The target was an HD domain-containing protein from Actinomycetes: MGELVVWAREAAEQMLADALPVRWRHVQAVAEKAGTVAGLVPDGDAELLIAAAWLHDIGYAADLAVTGLHALDGGRWLRDVGQSMRLASLVAHHSCATFEAAERGLAEVLNSEFEQEESITADALWYSDMTTGPDGRSMDVQARLAEVDQRYGPDHLVTRFWVRARPTLFAAIARVEAVRQPM

The starting binder was a nanobody, numbered sequentially along its chain: QVQLVESGGGLVQAGGSLRLSCAASGRILGINDMGWFRQAPGKEREFVAAIDLIGGSTYYADSVKGRFTISRDNAKNTVYLQMNSLKPEDTAVYYCAASLSRFGYIDDANAVDYWGQGTQVTVSS

Co-folded model of the target and the binder:
């Protein structure tokens, strides 16, 4: 286990495990899944992907929450503690964060501070996060989004941003699945 | 660092009404949903009602729909559960719940990030 991954795991544990045990369970499962798909990314990116998976929800920690958009708050913290801008940007933009930012009036801030990369590495992070439920079990993202829409209706913040993010999210998942199962 | 404090529980006759309150305090930034669960003796904790703190949409378990109303006061960081037409089977400890999840998992006890201490509601025949 590389030094970056060890640091990321320890930081996530320190910030989440006691105060937010549900987030801690989720993050562990996402990091495990990122490990199972790390072979799909360039060799130099495997450690980065796994570290980003450990850190993607760190912005939920109360001491780090400034805007309430956890992706942005996590990315800012990583930048401020001296981690690479690429790691900070993967965390800041994880799982269609730009669309959630738009619903919160934070899209301009997010996009001006952090560049969203287009890569199989970012796709693998989004895949790992979005196919993992809060209890750590694998889940079908399409079925989950349909459930959210049916259960909470069009006015819920979550529903509004996922309706707009759906094509981008499914394209990222499809790219990962295509590489895992080549024809 | 988030505390949820319930109040308003008590003893009430069947057919009566009761209003529960849950005040959130501390580092509450990022909470998306708040709601209520209940647990009767010998039973699992079950979902009752929730409200989206951003958009104000409300959600109810089938067993309470039409009788219970959840509402919020954003200025006080407080949610309320108005319980009307109470039945003996509504007797339970009622727990306030809050979720940080962006997927709207407030109705899943395993996805609740913060719990209150509970307040007893007893409905006599």
């Amino acid at each position: 286990m590389g030094e970056l991954v060890v640091w990321a795991r320890e930081a996530a544990e320190q910030m989440l495990a006691d105060a937010l045990p549900v987030r801690w369970r989720h993050v562990q499962a996402v990091a495990e899944k990122a490990g199972t798909v790390a072979g799909l990314v360039p060799d130099g990116d495997a450690e980065l992907l796994i570290a980003a998976a450990w850190l993607h929800d760190i912005g939920y920690a109360a001491d780090l929450a400034v805007t309430g958009l956890h992706a942005l708050d996590g990315g800012r913290w990583l930048r401020d503690v001296g981690q690479s801008m690429r790691l900070a940007s993967l965390v800041a933009h994880h799982s269609c964060a730009t669309f959630e930012a738009a619903e919160r009036g934070l899209a301009e801030v997010l996009n001006s501070e952090f560049e969203q990369e287009e890569s199989i590495t970012a796709d693998a992070l989004w895949y790992s996060d979005m196919t993992t439920g809060p209890d750590g079990r694998s889940m079908d993202v399409q079925a989950r989004l349909a459930e959210v829409d049916q259960r909470y209706g069009p006015d819920h913040l979550v529903t509004r941003f996922w309706v707009r993010a759906r094509p981008t999210l499914f394209a990222a998942i499809a790219r990962v699945e295509a590489v895992r199962q080549p024809m | 660092q988030v505390q949820l404090v319930e109040s308003g529980g008590g003893l009430v006759q069947a057919g009566g009404s009761l209003r529960l309150s849950c005040a959130a305090s501390g580092r509450i930034l990022g909470i998306n949903d708040m709601g209520w669960f209940r647990q009767a003796p010998g039973k699992e904790r079950e979902f009752v009602a929730a409200i989206d703190l951003i958009g104000g949409s409300t959600y109810y378990a089938d067993s309470v729909k039409g009788r219970f109303t959840i509402s919020r006061d954003n200025a006080k960081n407080t949610v309320y559960l108005q319980m009307n037409s109470l039945k003996p089977e509504d007797t339970a400890v009622y727990y306030c719940a809050a979720s940080l999840s962006r997927f709207g998992y407030i109705d899943d006890a395993n996805a609740v990030d913060y719990w209150g201490q509970g307040t007893q509601v007893t409905v006599s025949s």

All structures and binding outcomes here were predicted by computer, and none was measured in an experiment.

## Mutant 1: positions 29 and 59

There was reason to expect that L to S at position 29 (CDR1) and Y to I at position 59 (CDR2) left binding neither stronger nor weaker. L29 had rested against target residues A65 to G68, whereas the small, polar serine hydrogen-bonded to the backbone of A65. I59 kept contact with target Y152 but lost H156. The starting design remained the parent sequence.

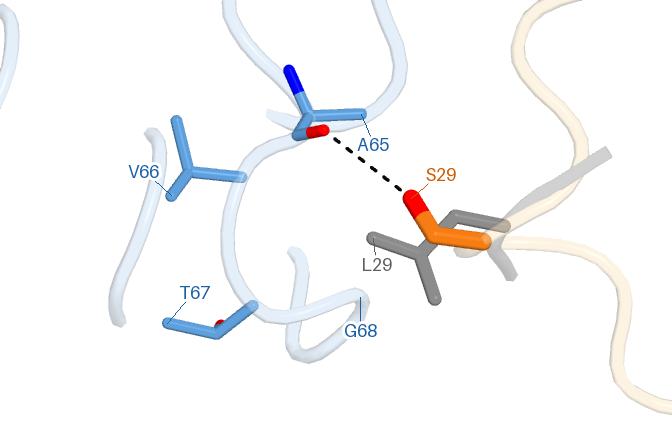
L to S at position 29 beside target A65 to G68, with the old side chain gray, the new one orange and target residues blue. Dashes in these pictures mark polar contacts in a single prediction; some don't hold up in repeat predictions, and the text doesn't count them.

## Mutant 2: positions 27 and 55

With R to K at position 27 (CDR1) and G to S at position 55 (CDR2), the complex was predicted to form about as readily. K27 traded a hydrogen bond to the backbone of target A62 for a salt bridge with D63, perhaps an even exchange. S55 only grazed target L157. Neither substitution was kept.

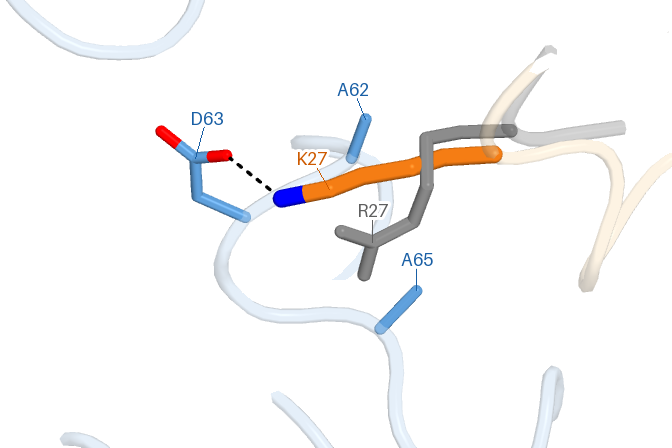
R to K at position 27, with target A62, D63 and A65.

## Mutant 3: positions 29 and 57

After L to F at position 29 and S to N at position 57 (CDR2), modelled binding stayed put. Despite its size, F29 retained only target A65 from leucine's patch. N57 settled against target D155, which serine had merely brushed, while binder F103 lost its backbone hydrogen bond to target R144. The parent sequence was unchanged.

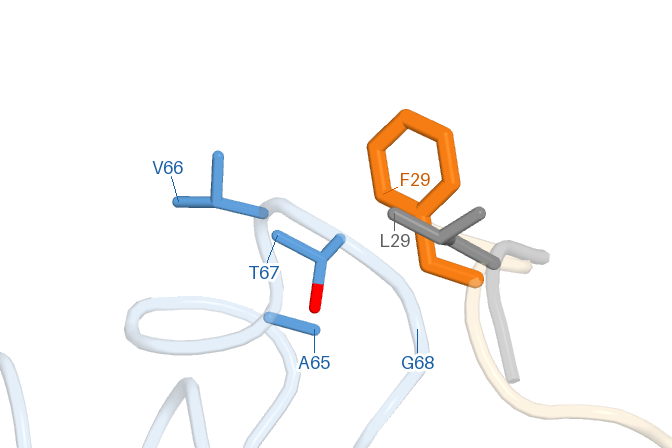
L to F at position 29, with target A65 to G68.

## Mutant 4: positions 103 and 112

With F to L at position 103 and V to I at position 112, both in CDR3, the binder likely ranked above the parent sequence. L103 kept the contacts with target M130 and W162 and the backbone hydrogen bond to R144, and also reached M139. Leucine may have fitted this hydrophobic pocket well, though both substitutions came together. Position 112 hardly met target V22 before or after. This mutant became the parent sequence.

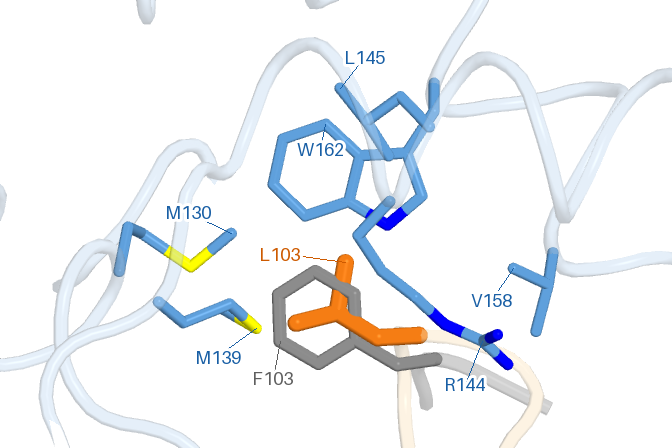
F to L at position 103, among target M130, M139, R144 and W162.

## Mutant 5: positions 100 and 103

Introducing L to F at positions 100 and 103 of CDR3 preserved the predicted affinity. F100 still lay against target L20 and Y60, and F103 exchanged target M139 for contacts with R144 and L145. Their backbone hydrogen bonds, to Y60 and R144 respectively, disappeared. Aromatic rings seemed tolerable in this combination, but both leucines stayed.

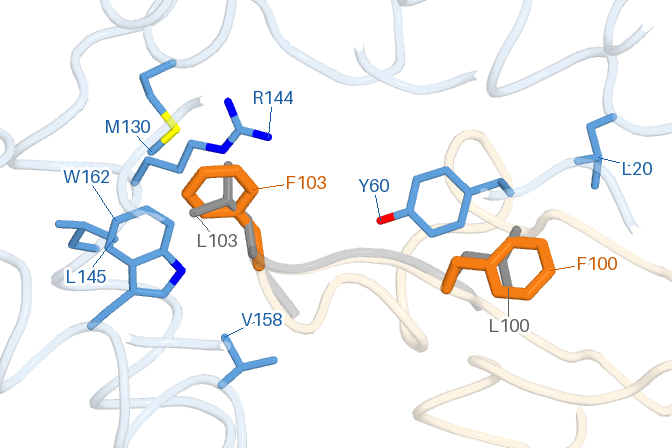
L to F at positions 100 and 103, with target L20, Y60, M130 and W162.

## Mutant 6: position 29

L to P at position 29 was expected to make binding neither stronger nor weaker. Contact shifted from target V66 to A65 and G68, and binder R27 no longer leaned on target A62. Tolerance of even a rigid proline suggested that this position demanded little of its side chain. Leucine was retained.

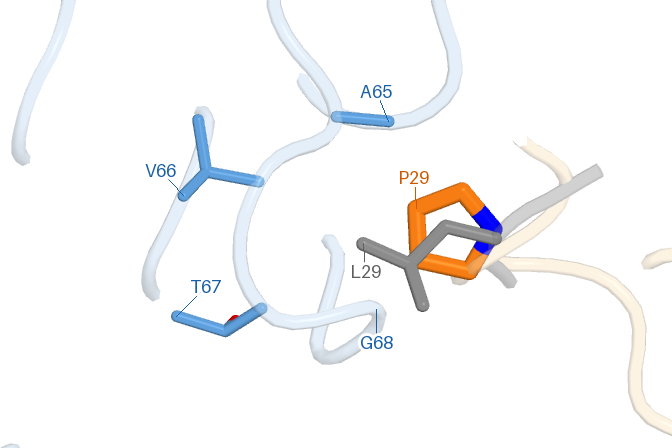
L to P at position 29, with target A65 to G68.

## Mutant 7: position 59

With Y to M at position 59, the complex was computed to form more readily. Tyrosine had contacted target R151 and Y152, and methionine touched only Y152. Meanwhile, binder Y105 and I106 gained backbone hydrogen bonds to Y152. The flexible, unbranched side chain may have let CDR3 settle more closely there. This mutant became the parent sequence.

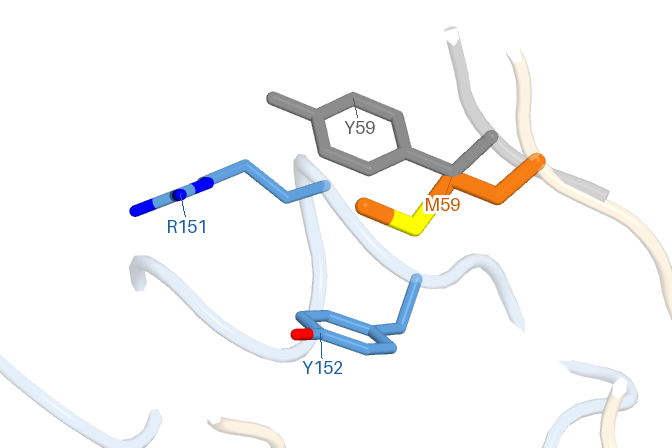
Y to M at position 59, with target R151 and Y152.

## Mutant 8: positions 30 and 55

Following G to H at position 30 (CDR1) and G to R at position 55, predicted binding went up. Both glycines had only skimmed the target. H30 now lay against target A62 and A65, while R55 hydrogen-bonded to the backbone of target D155 and stretched along L157 and R160. The added contact apparently outweighed any repulsion from R160, although neither substitution could be credited alone. Both entered the parent sequence.

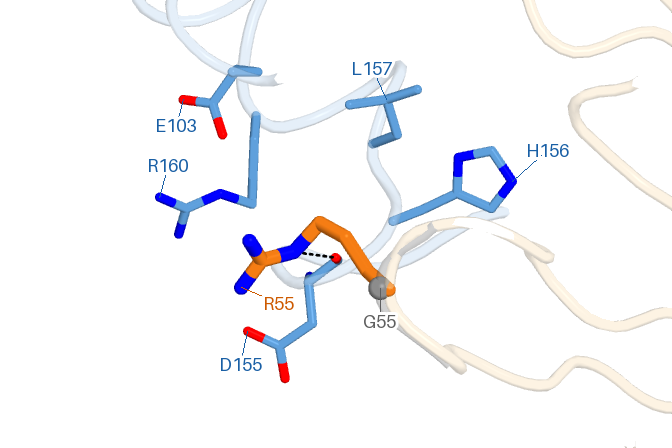
G to R at position 55, with target D155, L157 and R160.

## Mutant 9: positions 102 and 105

With R to Y at position 102 and Y to R at position 105, both in CDR3, the binder was predicted to rank far below the parent sequence. Neutral Y102 lost arginine's salt bridge with target E100, its hydrogen bonds to S95 and W162, and its contact with H70. R105 paired with target E147 but brought positive charge close to R144 and lost the backbone bond to Y152. Either could have been costly, and both were discarded.

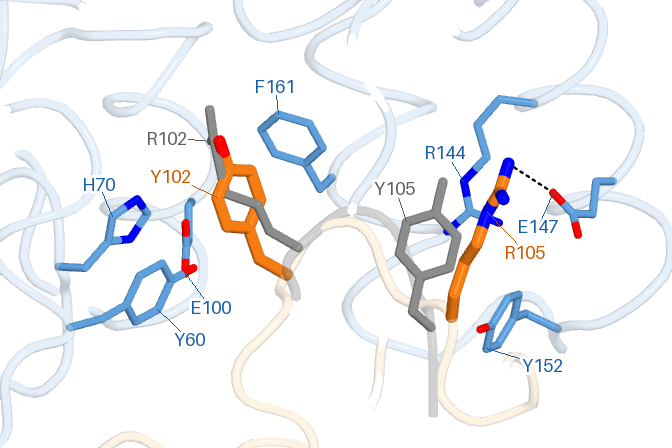
R to Y at position 102 and Y to R at position 105, with target E100, R144, E147 and F161.

## Mutant 10: position 112

Introducing I to V at position 112 left the computed affinity about the same. Both side chains only brushed target V22. This reversal suggested that the gain in mutant 4 had come mainly from L103. The parent sequence kept I112.

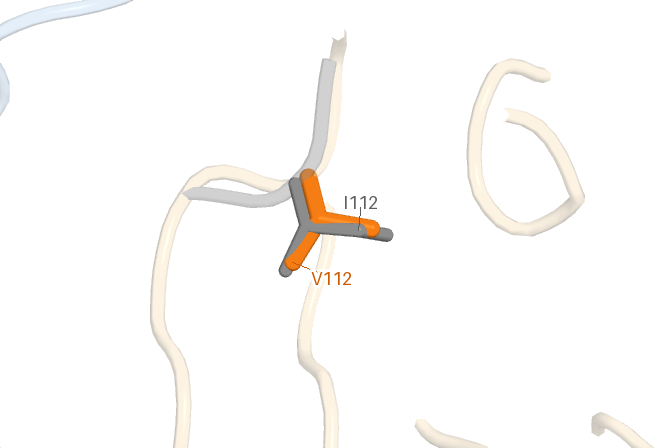
I to V at position 112, with no target residue close enough to be drawn.

## Mutant 11: positions 52 and 113

There was reason to expect that D to V at position 52 (CDR2) and D to Y at position 113 (CDR3) made binding far weaker. D52 had touched target H156 and hydrogen-bonded to the backbone of L157, and D113 had formed a salt bridge with target R23. The mutant could not be placed reliably on the target, so its contacts were unknown. Losing either carboxylate might have been responsible, and both aspartates stayed.

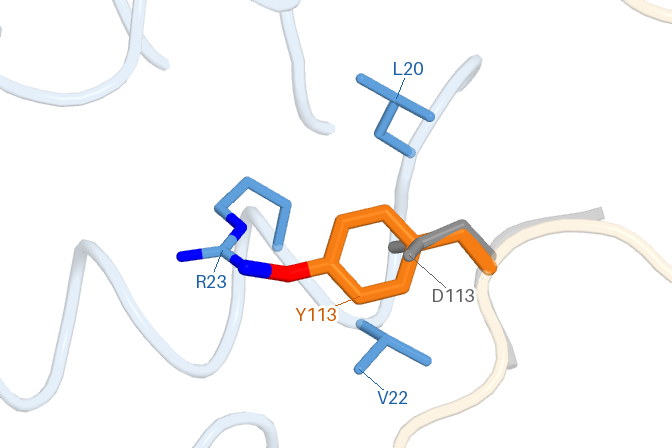
D to Y at position 113, with target L20, V22 and R23.

## Mutant 12: positions 54 and 100

With I to Q at position 54 (CDR2) and L to K at position 100, the modelled complex formed less readily. Q54 still touched target L157, and K100 kept target L20 and Y60 while adding a hydrogen bond to the Y60 backbone. These contacts did not explain the decline, though placing polar groups against hydrophobic surfaces may have carried a cost. The mutant was set aside.

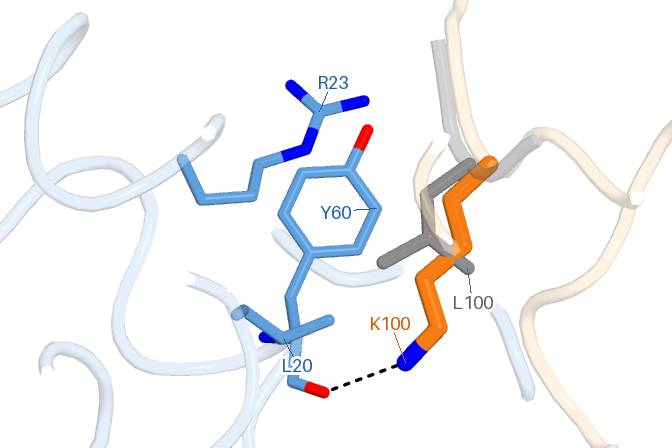
L to K at position 100, with target L20, R23 and Y60.

## Mutant 13: positions 104 and 107

After G to W at position 104 and D to Y at position 107, both in CDR3, predicted binding fell sharply. The backbone of G104 had hydrogen-bonded to target R144 and Y152, whereas W104 lay against R23, H26 and P134. Y107 bonded to target E147 but gave up the salt bridge with R151 and the hydrogen bonds to Y152. Binder R102 also lost contacts, suggesting that the bulky rings had disturbed the loop. Neither was kept.

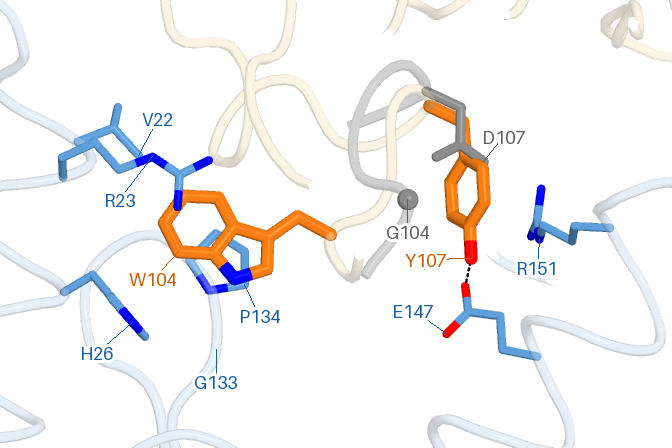
G to W at position 104 and D to Y at position 107, with target R23, H26, P134, E147 and R151.

## Mutant 14: positions 54 and 103

With I to V at position 54 and L to G at position 103, the binder likely ranked far below the parent sequence. V54 kept target L157 and added R104. G103 lost the pocket of target M130, M139, L145 and W162, along with the backbone bond to R144, and only grazed V158. The emptied pocket seemed the likelier cause, and the parent sequence stood.

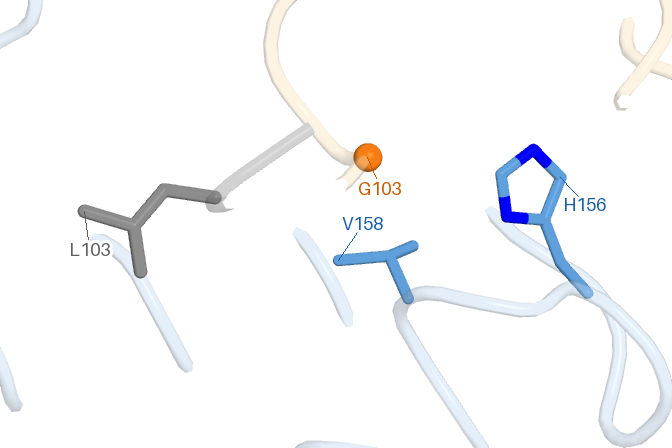
L to G at position 103, with target H156 and V158 and the old binder laid onto the new pose.

## Mutant 15: positions 29 and 54

Introducing L to Y at position 29 and I to R at position 54 lowered the predicted affinity. Y29 made only glancing contacts where leucine had rested on target V66. R54 still reached target L157 but sat near the positively charged target R104. Since position 29 had tolerated varied side chains, this repulsion was a plausible explanation. The mutant was dropped.

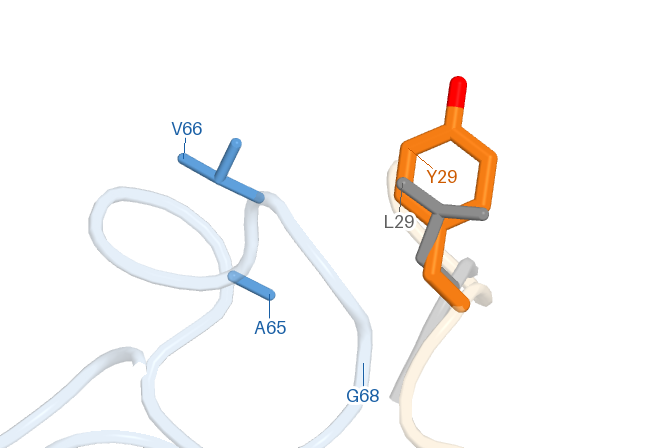
L to Y at position 29, with target A65, V66 and G68.

## Mutant 16: positions 102 and 104

R to Q at position 102 and G to R at position 104 were expected to make binding much weaker. The shorter, uncharged Q102 lost arginine's network and scarcely reached target E100. The new arginine at binder position 104 kept the backbone bond to target R144 but not that to Y152, and binder L103 lost target M139. Both substitutions may have loosened the loop, and neither was carried forward.

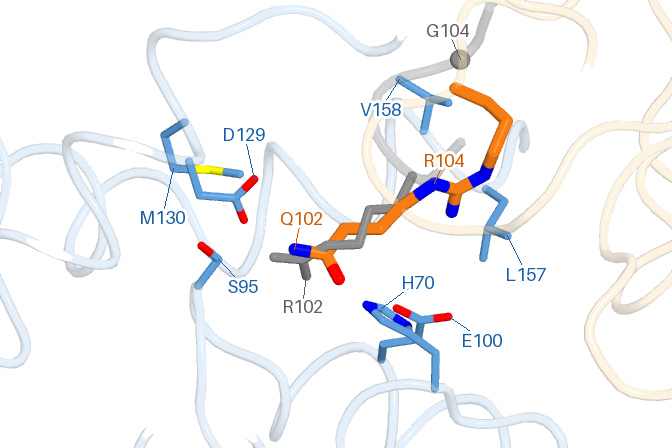
R to Q at position 102 and G to R at position 104, with target H70, S95, E100 and D129.

## Mutant 17: positions 103 and 107

With L to I at position 103 and D to T at position 107, the complex was predicted to form far less readily. I103 touched target F161 and W162 but lost M130, M139, L145 and the backbone bond to R144, perhaps because isoleucine branches nearer the backbone. T107 replaced the salt bridge to target R151 with a hydrogen bond and lost Y152. The parent sequence was retained.

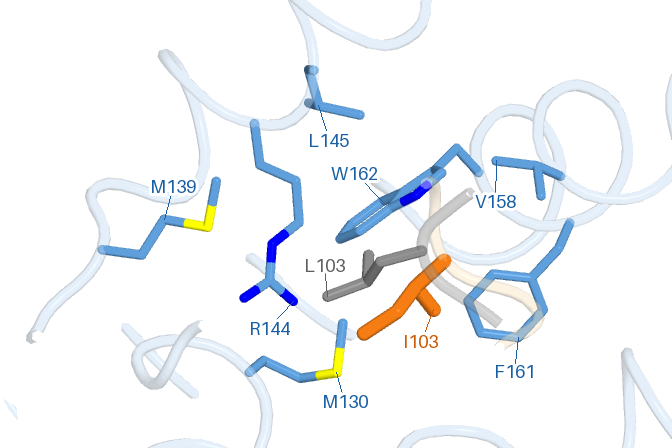
L to I at position 103, with target M130, M139, L145, F161 and W162.

## Mutant 18: positions 102 and 103

Following R to M at position 102 and L to F at position 103, computed binding dropped steeply. M102 lay against target E100, L157 and F161, but without the salt bridge or the bonds to S95 and W162. F103 kept target M130 and W162 while losing M139 and L145. Because phenylalanine had been tolerated there earlier, losing arginine was the likelier cause. Neither substitution was kept.

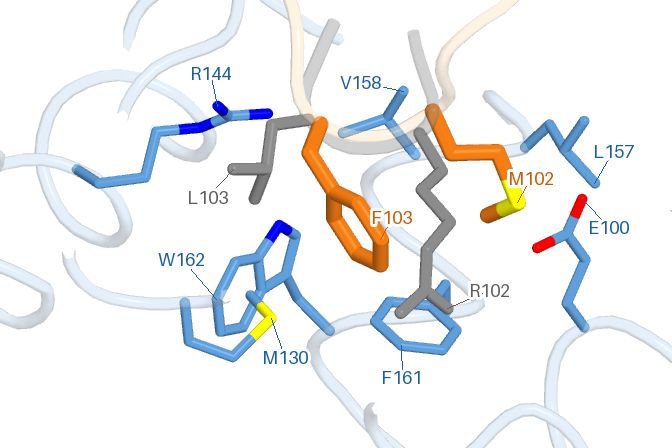
R to M at position 102 and L to F at position 103, with target E100, M130, F161 and W162.

## The resulting design

Mutant 8 was the best design overall, with a confidently modelled interface and far better predicted binding than the start. It carried G to H at position 30, G to R at 55, Y to M at 59, F to L at 103 and V to I at 112.

Its sequence was: QVQLVESGGGLVQAGGSLRLSCAASGRILHINDMGWFRQAPGKEREFVAAIDLIRGSTMYADSVKGRFTISRDNAKNTVYLQMNSLKPEDTAVYYCAASLSRLGYIDDANAIDYWGQGTQVTVSS

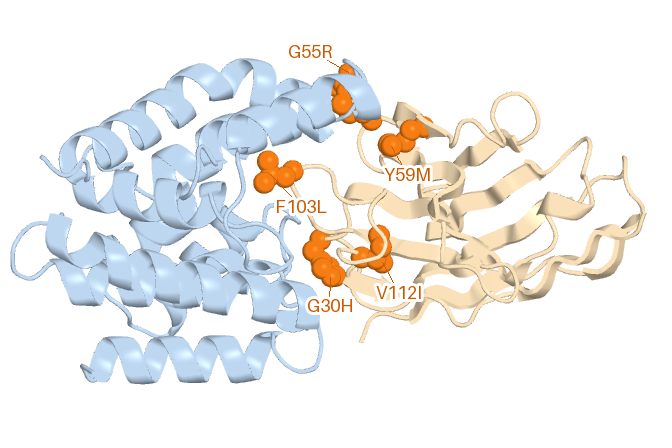
The final complex, with the target pale blue, the binder pale orange and the side chains that differ from the start as orange spheres.

## What the predictions favored

The predictions favored an interface centered on CDR3. Binder R102 supplied a long, positive side chain for target E100 and S95, and L103 filled the hydrophobic pocket of target M130, M139, L145 and W162. Binder G104 bonded through its backbone to target R144 and Y152, while D107 offered a negative charge to target R151. Every mutant that replaced R102, G104 or D107, or put glycine or isoleucine at 103, was predicted to bind far worse, although each carried two substitutions.

Around this core, the predictions favored methionine at binder position 59 beside target Y152, and H30 together with R55 to extend the contact surface. They also supported keeping binder D52, Y105 and D113, and hydrophobic side chains at 54 and 100. Positions 29 and 112 appeared permissive. The changes to avoid were those that emptied the pocket, crowded position 104, removed the central salt bridges, or placed positive charge beside target R104 or R144.